The target, an aldehyde-activating protein from Gammaproteobacteria, had this sequence: MNYSSTCSCGKVAIKISLPKNIEEYEPRACDCDFCMARSLSYLSDSNGQLKVYHSSELEPFKQGSEQASFWQCSSCHDLVVVTCEIDNHTKGAINARMFEKQYNLKPAVSVSPKTLAPEEKLNRWNTVWLKVEFCD

The starting binder, a nanobody of 119 residues, had this one: EVQLLESGGGLVQPGGSLRLSCAASGRTSSLALMAWFRQAPGKERELVSEIFISGRAEYADSVKGRFTISRDNSKNTLYLQMNSLKPEDTAVYYCNALSASRGQRDLYWGQGTLVTVSS

Predicted structure:
């Protein structure tokens, strides 16, 4: 099933392919200070994929343990996707707010990835995150 | 606010063609994604085709090669050229738009236009 959206200024476009209806997913809300302050939650599925168009309009930054890159629109500062590199592949999770106007998403569930060792975080991300392709 | 008004529906024979239009009015400078959906009698509404403001288009498998979506950003008008029409293309066709401007996204629907394909 394919779903499309944009950041709040329209410069960055995304298309996500999911094996299930997007409304069946429970967004995951990280309980770290950064994510809580911004009310961030994420969608992913290891059998899905995400294409990010006009990715040159995104700027990366690091937070917390700095294992993942956070990508925000350079114009509107919407957080679009968080990624990491695993075995020469980009894996990631999309900000659930990208779809909140179009779909009735389930309430987010709290998660605490900060309690995991760095290798455990990478292993968890590899089993739950999307394949990500940045397209220009 | 954005209003969407579809036109161009009608009755056509199998193998025929129709061109749907959707005129957008109001605050239209930020329609980042526009789409056609359809709903056949007794069926769920389904995505037919979508087009980003950049011109990048996507199609449902059932219409690939027969339908062409386009948009004229200067006229704020969305089009659907429907060729080689089949009875299973009979549905109400809805215009849909996602606006995206400075910190806000909003979703809009048109009222629909009926397309009937029958001999």
């Amino acid at each position: 099933m394919n779903y499309s959206s944009t950041c709040s200024c329209g410069k960055v476009a995304i298309k996500i392919s999911l094996p299930k209806n997007i409304e069946e997913y429970e967004p995951r809300a990280c309980d770290c200070d950064f994510c809580m302050a911004r009310s961030l939650s994420y969608l992913s599925d290891s059998n899905g994929q995400l294409k990010v168009y006009h990715s040159s309009e995104l700027e990366p930054f690091k937070q917390g343990s700095e294992q993942a890159s956070f990508w925000q629109c350079s114009s509107c500062h919407d957080l679009v996707v968080v990624t990491c590199e695993i075995d020469n592949h980009t894996k990631g999770a999309i900000n659930a707010r990208m779809f909140e106007k179009q779909y009735n998403l389930k309430p987010a569930v709290s998660v605490s990835p900060k309690t995991l060792a760095p290798e455990e975080k990478l292993n968890r991300w590899n089993t739950v995150w999307l394949k990500v392709e940045f397209c220009d | 606010e954005v209003q969407l008004l579809e036109s161009g529906g009608g009755l056509v024979q199998p193998g025929g063609s129709l061109r749907l239009s959707c005129a957008a009015s109001g605050r239209t400078s930020s329609l980042a994604l526009m789409a056609w959906f359809r709903q056949a009698p007794g069926k769920e509404r389904e995505l037919v085709s979508e087009i980003f403001i950049s011109g990048r288009a996507e199609y449902a498998d059932s219409v690939k090669g027969r339908f062409t979506i386009s948009r004229d950003n200067s006229k704020n008008t969305l089009y659907l050229q429907m060729n080689s029409l089949k009875p299973e293309d009979t549905a109400v066709y809805y215009c849909n738009a996602l606006s995206a401007s400075r910190g806000q996204r909003d979703l809009y629907w048109g009222q629909g236009t009926l397309v009937t394909v029958s001999s």

Numbering ran sequentially along each chain, without an antibody scheme. The site comprised the target's strands and connecting loop from Ser4 to Lys15, together with Tyr53, His54, Asp78 and the stretch from Arg97 to Tyr103. Every structure and every effect on binding came from computation, and none was measured.

At the start, the binder's Leu33 in CDR1 rested against target Ser4. In CDR2, Glu50 hydrogen-bonded to that serine, Phe52 covered target Thr6 and Ala13, Arg56 engaged target Tyr53, and Glu58 formed a salt bridge with target Lys15. In CDR3, Leu98 and Leu107 met target Gln102, Ser101 bonded backbone to backbone with target Ser8, and Arg105 hydrogen-bonded to the target backbone at Thr6, Arg97 and Met98.

First, Ala32Asn + Ser54Tyr was examined. Predicted binding was enhanced, and this variant became the working design, the base for further substitutions. In CDR1, Ala32 had only grazed target Thr6 and Gly10. Asn32 lay against both and hydrogen-bonded to Thr6 and the backbone of Cys7 and Ser8. An amide both donates and accepts hydrogen bonds, which suits an exposed loop backbone. In CDR2, Tyr54 leaned on target His54, which serine had scarcely reached. Binder Arg105 also gained a salt bridge to target Asp78, while binder Ser101 lost its backbone bond. Neither substitution could be credited alone.

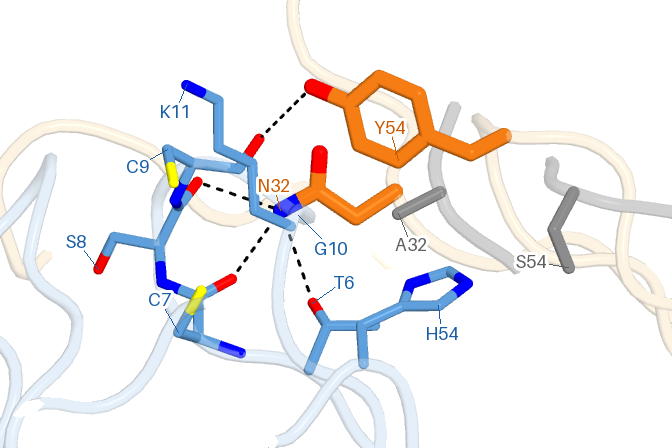
Ala32Asn + Ser54Tyr beside target Thr6 to Lys11 and His54, with old side chains gray, new ones orange and target residues blue. These views use one predicted model apiece and draw its polar contacts as dashes; only those that persist from model to model count as bonds in the text.

The Asn32Ala + Tyr54Gly variant was assessed next, and the computed verdict was strongly detrimental. Alanine gave up the hydrogen bonds to the target loop, and glycine, with no side chain, lost target His54. Binder Ser101 recovered its backbone bond, but the salt bridges to target Asp78 and Lys101 disappeared. The recovered bond was apparently poor compensation.

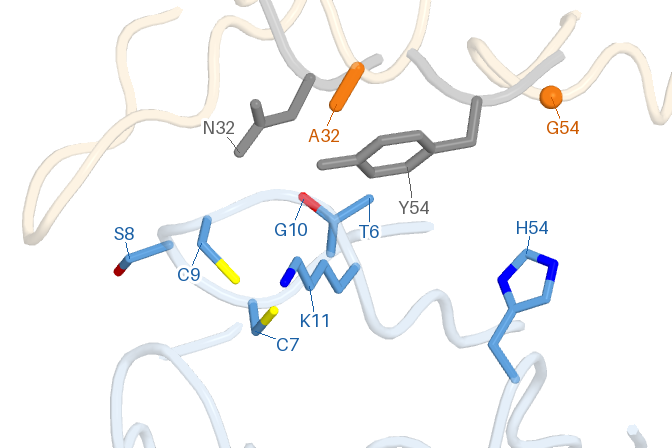
Asn32Ala + Tyr54Gly beside target Thr6 to Lys11 and His54.

When Ser101Arg was introduced into the working design, predicted binding was left essentially unchanged. This CDR3 position only brushed target Ser8 with either side chain, so the added length and charge seemed to find no partner. Serine stayed.

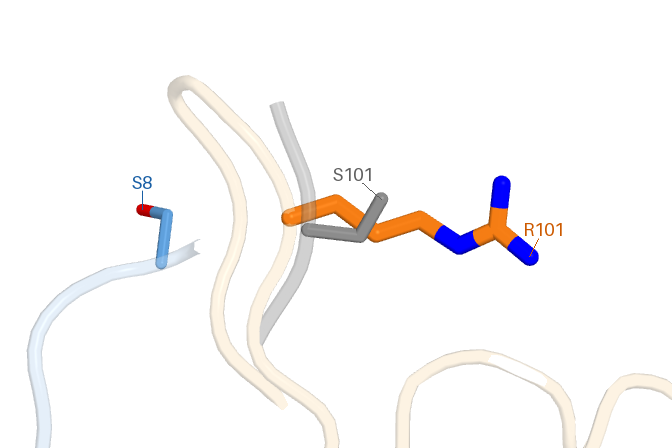
Ser101Arg near target Ser8.

Then Arg56Lys + Leu107Ile was examined. Modelled binding was greatly diminished. Arg56 had lain against target Tyr53 and Leu107 against target Gln102, but the variant could not be placed reliably on the target, so its contacts were unknown. Both substitutions look mild, yet lysine lacks arginine's flat guanidinium group and isoleucine branches closer to the backbone. Either difference might have mattered.

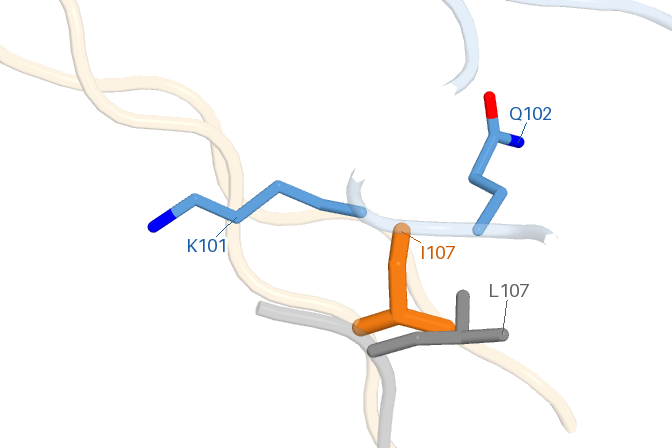
Leu107Ile near target Lys101 and Gln102.

For Tyr54Glu, the predicted verdict was severely detrimental. The ring that had rested on target His54 gave way to a flexible, charged side chain, and no dependable binding arrangement emerged. Since this substitution came alone, the loss belonged to binder position 54, plausibly through the missing ring or the cost of bringing a carboxylate out of water.

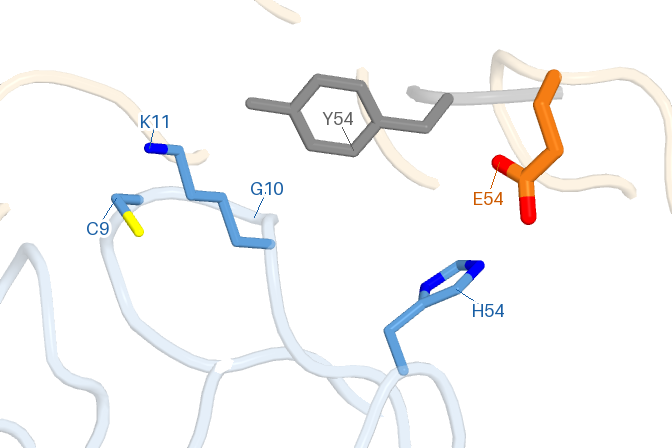
Tyr54Glu beside target Cys9, Gly10, Lys11 and His54.

When Gly103Ser went into the working design, computed binding stayed about the same. In CDR3, glycine had skimmed target Ser8 and Arg97, and serine skimmed only the latter. Binder Ser101 picked up a backbone hydrogen bond to target Ser8 without evident benefit, and the substitution was not kept.

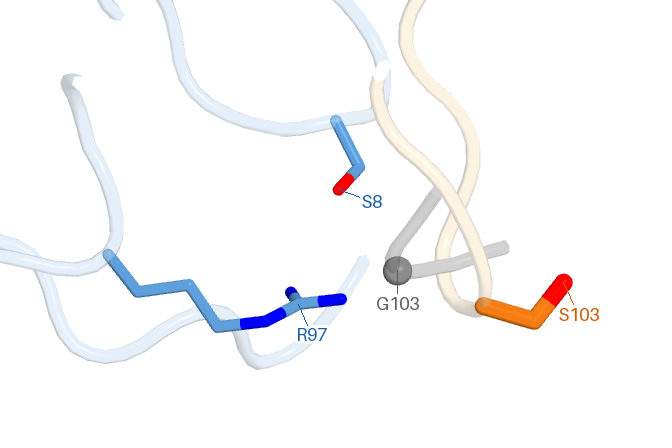
Gly103Ser near target Ser8 and Arg97.

Next came Asn32Ser + Glu58Asn. Predicted binding was sharply diminished, and the modelled complex was too uncertain to read. Serine may have been too short to reproduce asparagine's bonds to target Thr6, Cys7 and Ser8, while neutral Asn58 could not form a salt bridge with target Lys15. The two effects could not be separated.

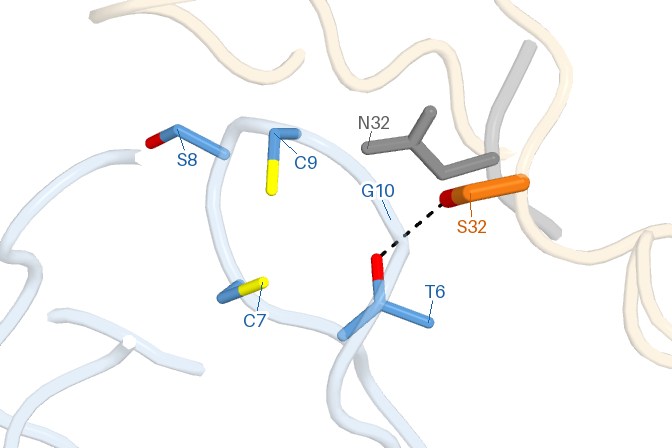
Asn32Ser beside target Thr6 to Gly10.

The Asn32Gly + Leu107Tyr variant was assessed, and the prediction was strongly detrimental. Glycine removed the amide that had engaged the target loop, and tyrosine put a larger group where leucine had met target Gln102. Without a trustworthy placement of the binder, this variant alone could not show which was responsible.

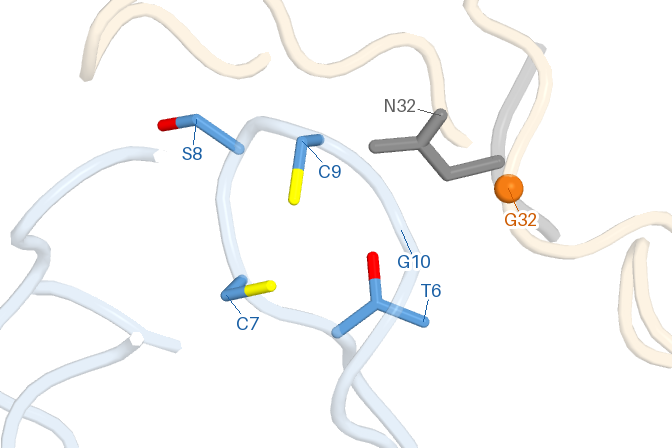
Asn32Gly beside target Thr6 to Gly10.

When Glu58Phe was introduced, predicted binding improved, and the variant became the working design. Glutamate had paired with target Lys15, whereas phenylalanine nestled against both that lysine and target Tyr53. A lysine offers a hydrocarbon stem as well as a charged tip, and binder Glu50 now supplied the salt bridge. The likely gain was new nonpolar contact, with the target's charge still satisfied.

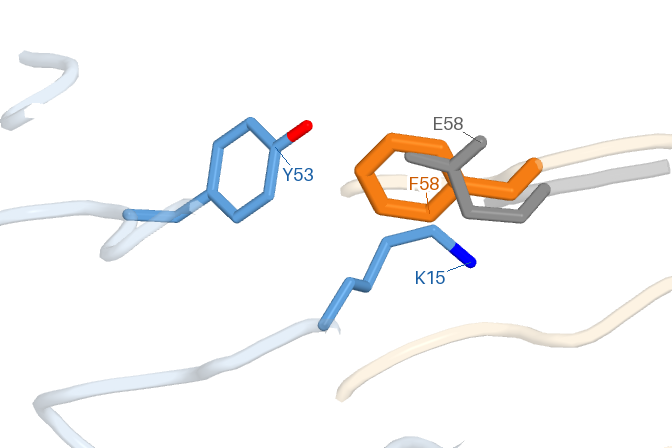
Glu58Phe beside target Lys15 and Tyr53.

Ser101Thr + Arg102Asn was then examined. Modelled binding was essentially unaffected. Both original CDR3 residues had made only glancing contact with target Ser8, and neither replacement touched the target consistently. There seemed to be little to lose here, and the working design stood.

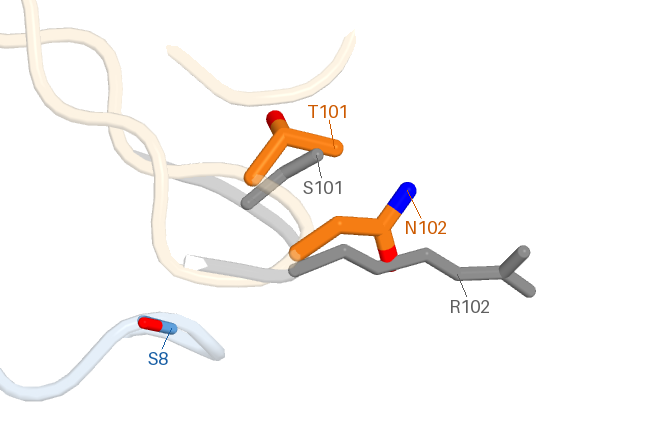
Ser101Thr + Arg102Asn near target Ser8.

For Tyr54Asp + Ser101Arg, the computed verdict was detrimental. In the working design, Tyr54 by now lay against target Gly10 and Lys11. Aspartate instead touched target His54 and hydrogen-bonded to it, while binder Arg101, like the serine, hardly reached target Ser8. Because Ser101Arg had been neutral earlier, aspartate was the likelier cause. A hydrogen bond apparently did not replace the broad surface of a ring.

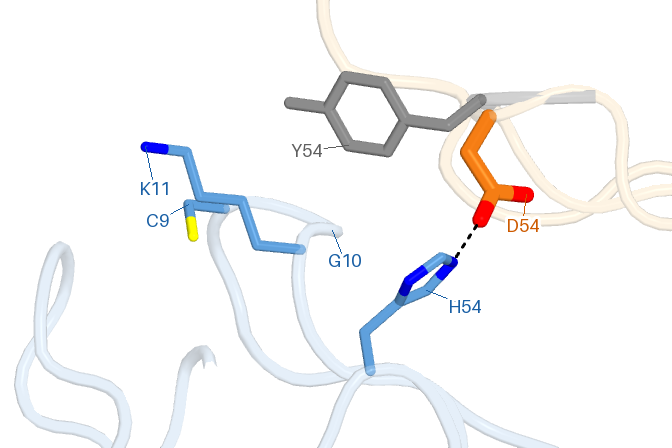
Tyr54Asp beside target Cys9, Gly10, Lys11 and His54.

When Ser29Phe + Gln104Leu was introduced, predicted binding improved, and both substitutions were carried forward. Their own contacts did not explain this. Position 29 in CDR1 had no lasting contact before or after, and Leu104 in CDR3 lost glutamine's faint touch on target Lys101. Binder Ala100 and Gly103 did gain backbone hydrogen bonds to target Ser8, so a subtle reshaping of CDR3 was one possibility.

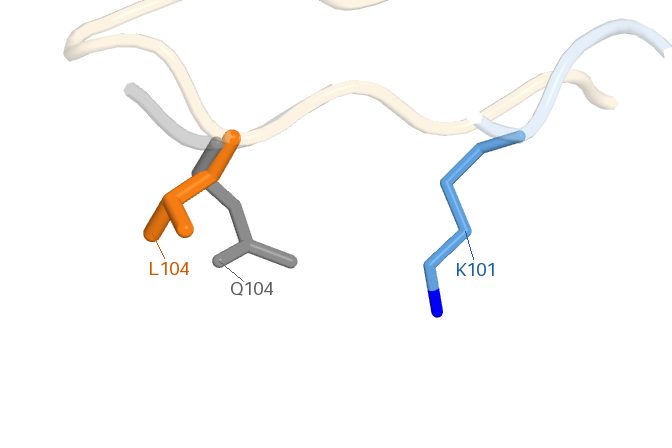
Gln104Leu near target Lys101.

Asn32Met + Leu107Met was examined next. Computed binding was greatly diminished, with no reliable orientation for the binder. Methionine could not offer Asn32's side-chain hydrogen bonds to the target loop, and it was more flexible than the leucine it replaced beside target Gln102. Every variant that removed Asn32 had fared much worse, although each carried a second substitution.

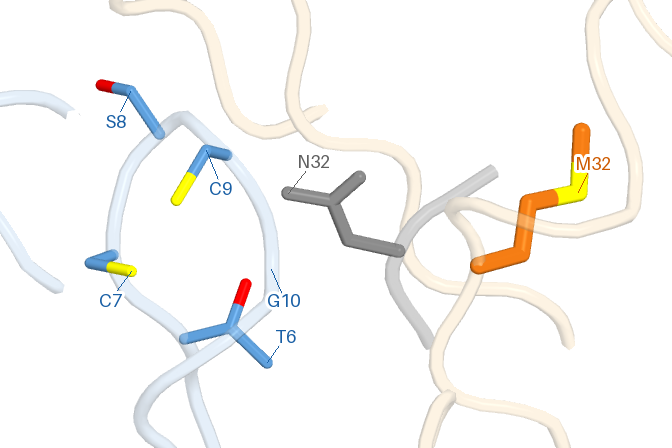
Asn32Met beside target Thr6 to Gly10.

The Leu98Arg + Ala100Trp variant received a strongly detrimental prediction. In CDR3, Leu98 had sat against target Gln102, and Ala100 had made a backbone hydrogen bond to target Ser8. The new contacts could not be established. A charge in place of leucine, or a bulky indole in place of a methyl group, might have kept the loop from settling on the target.

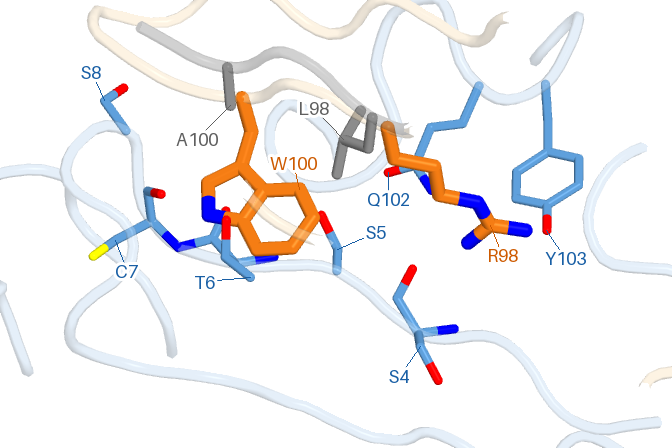
Leu98Arg + Ala100Trp laid onto the working design's pose, with target Ser4 to Ser8, Gln102 and Tyr103.

When Tyr54Phe + Leu107Tyr was introduced, modelled binding improved, giving a new working design. Tyr54 had contacted target Gly10 and Lys11, whereas phenylalanine, lacking the hydroxyl, settled against target Ala13 and His54. Tyr107 kept leucine's contact with target Gln102. Binder Asp106 gained a salt bridge to target Lys101, and binder Ala100 lost its backbone bond. Either ring might have fitted better. Tyrosine's acceptance here also suggested that glycine had been the main trouble in Asn32Gly + Leu107Tyr.

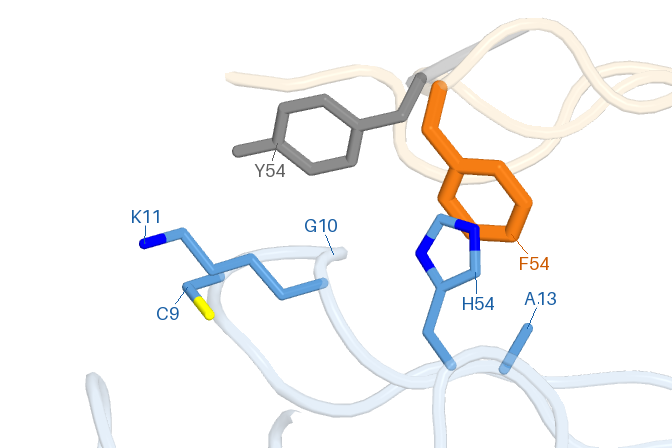
Tyr54Phe beside target Gly10, Lys11, Ala13 and His54.

Then Ser99Ala + Asp106Asn was examined. Predicted binding was greatly diminished. Neutral Asn106 lost the salt bridge to target Lys101, and binder Arg105 lost its hydrogen bond to the backbone of target Arg97. Binder position 99 had no stable target contact with either side chain, though the serine hydroxyl might have supported CDR3 from within.

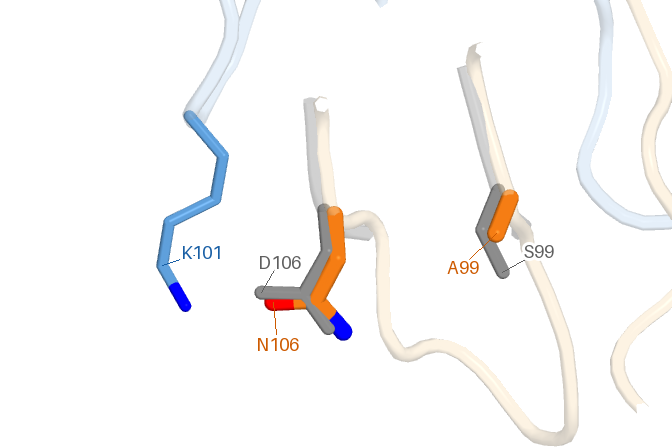
Ser99Ala + Asp106Asn near target Lys101.

For Arg56Leu + Asp106Asn, the computed verdict was inconsequential, and the pair was not adopted. Leucine lay against target Tyr53 as arginine had, suggesting that this contact did not need a charge. Asn106 again gave up the salt bridge to target Lys101, this time without overall cost. That cast suspicion on Ser99Ala in the previous variant, unless Leu56 was offsetting a real loss here.

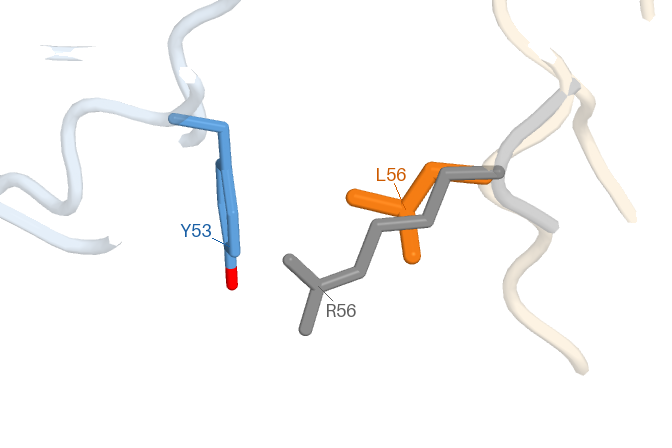
Arg56Leu beside target Tyr53.

The best design overall carried Ser29Phe + Ala32Asn + Ser54Phe + Glu58Phe + Gln104Leu + Leu107Tyr. It was predicted to bind far better than the start, with a confidently modelled interface, and its sequence was: EVQLLESGGGLVQPGGSLRLSCAASGRTFSLNLMAWFRQAPGKERELVSEIFIFGRAFYADSVKGRFTISRDNSKNTLYLQMNSLKPEDTAVYYCNALSASRGLRDYYWGQGTLVTVSS

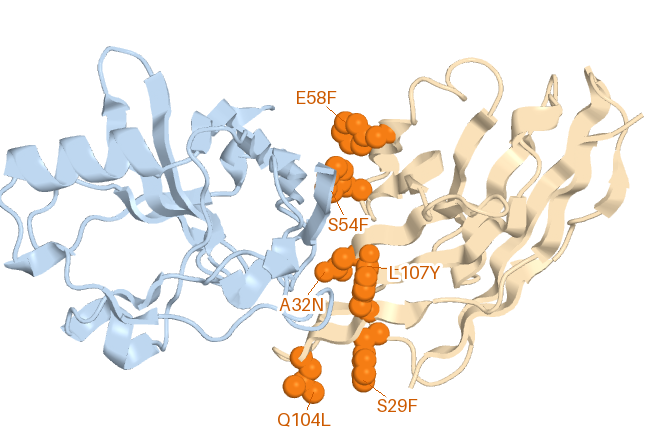
The whole final complex, with the target pale blue, the binder pale orange and side chains that differ from the start as orange spheres.

So what did this target want? The predictions favored a polar grip on its Thr6 to Gly10 segment, supported by aromatic contacts. That meant asparagine at binder position 32, and phenylalanines in CDR2: Phe52 on target Thr6 and Ala13, Phe54 on target Ala13 and His54, and Phe58 on target Lys15 and Tyr53, with binder Glu50 balancing the lysine. In CDR3, Leu98 and a leucine or tyrosine at 107 met target Gln102. Binder Arg105 tied the target backbone and Asp78 into the interface, although it was never varied.

The predictions disfavored acids at binder position 54. On the less direct evidence of paired substitutions, they also argued against replacing Asn32 or Ser99, and against Arg56Lys + Leu107Ile and Leu98Arg + Ala100Trp. Binder positions 101 to 103 tolerated the substitutions tried but gained nothing from them, so the better prospects for predicted binding lay in keeping the hydrogen bonds to the target loop and fitting rings to the surfaces beside it.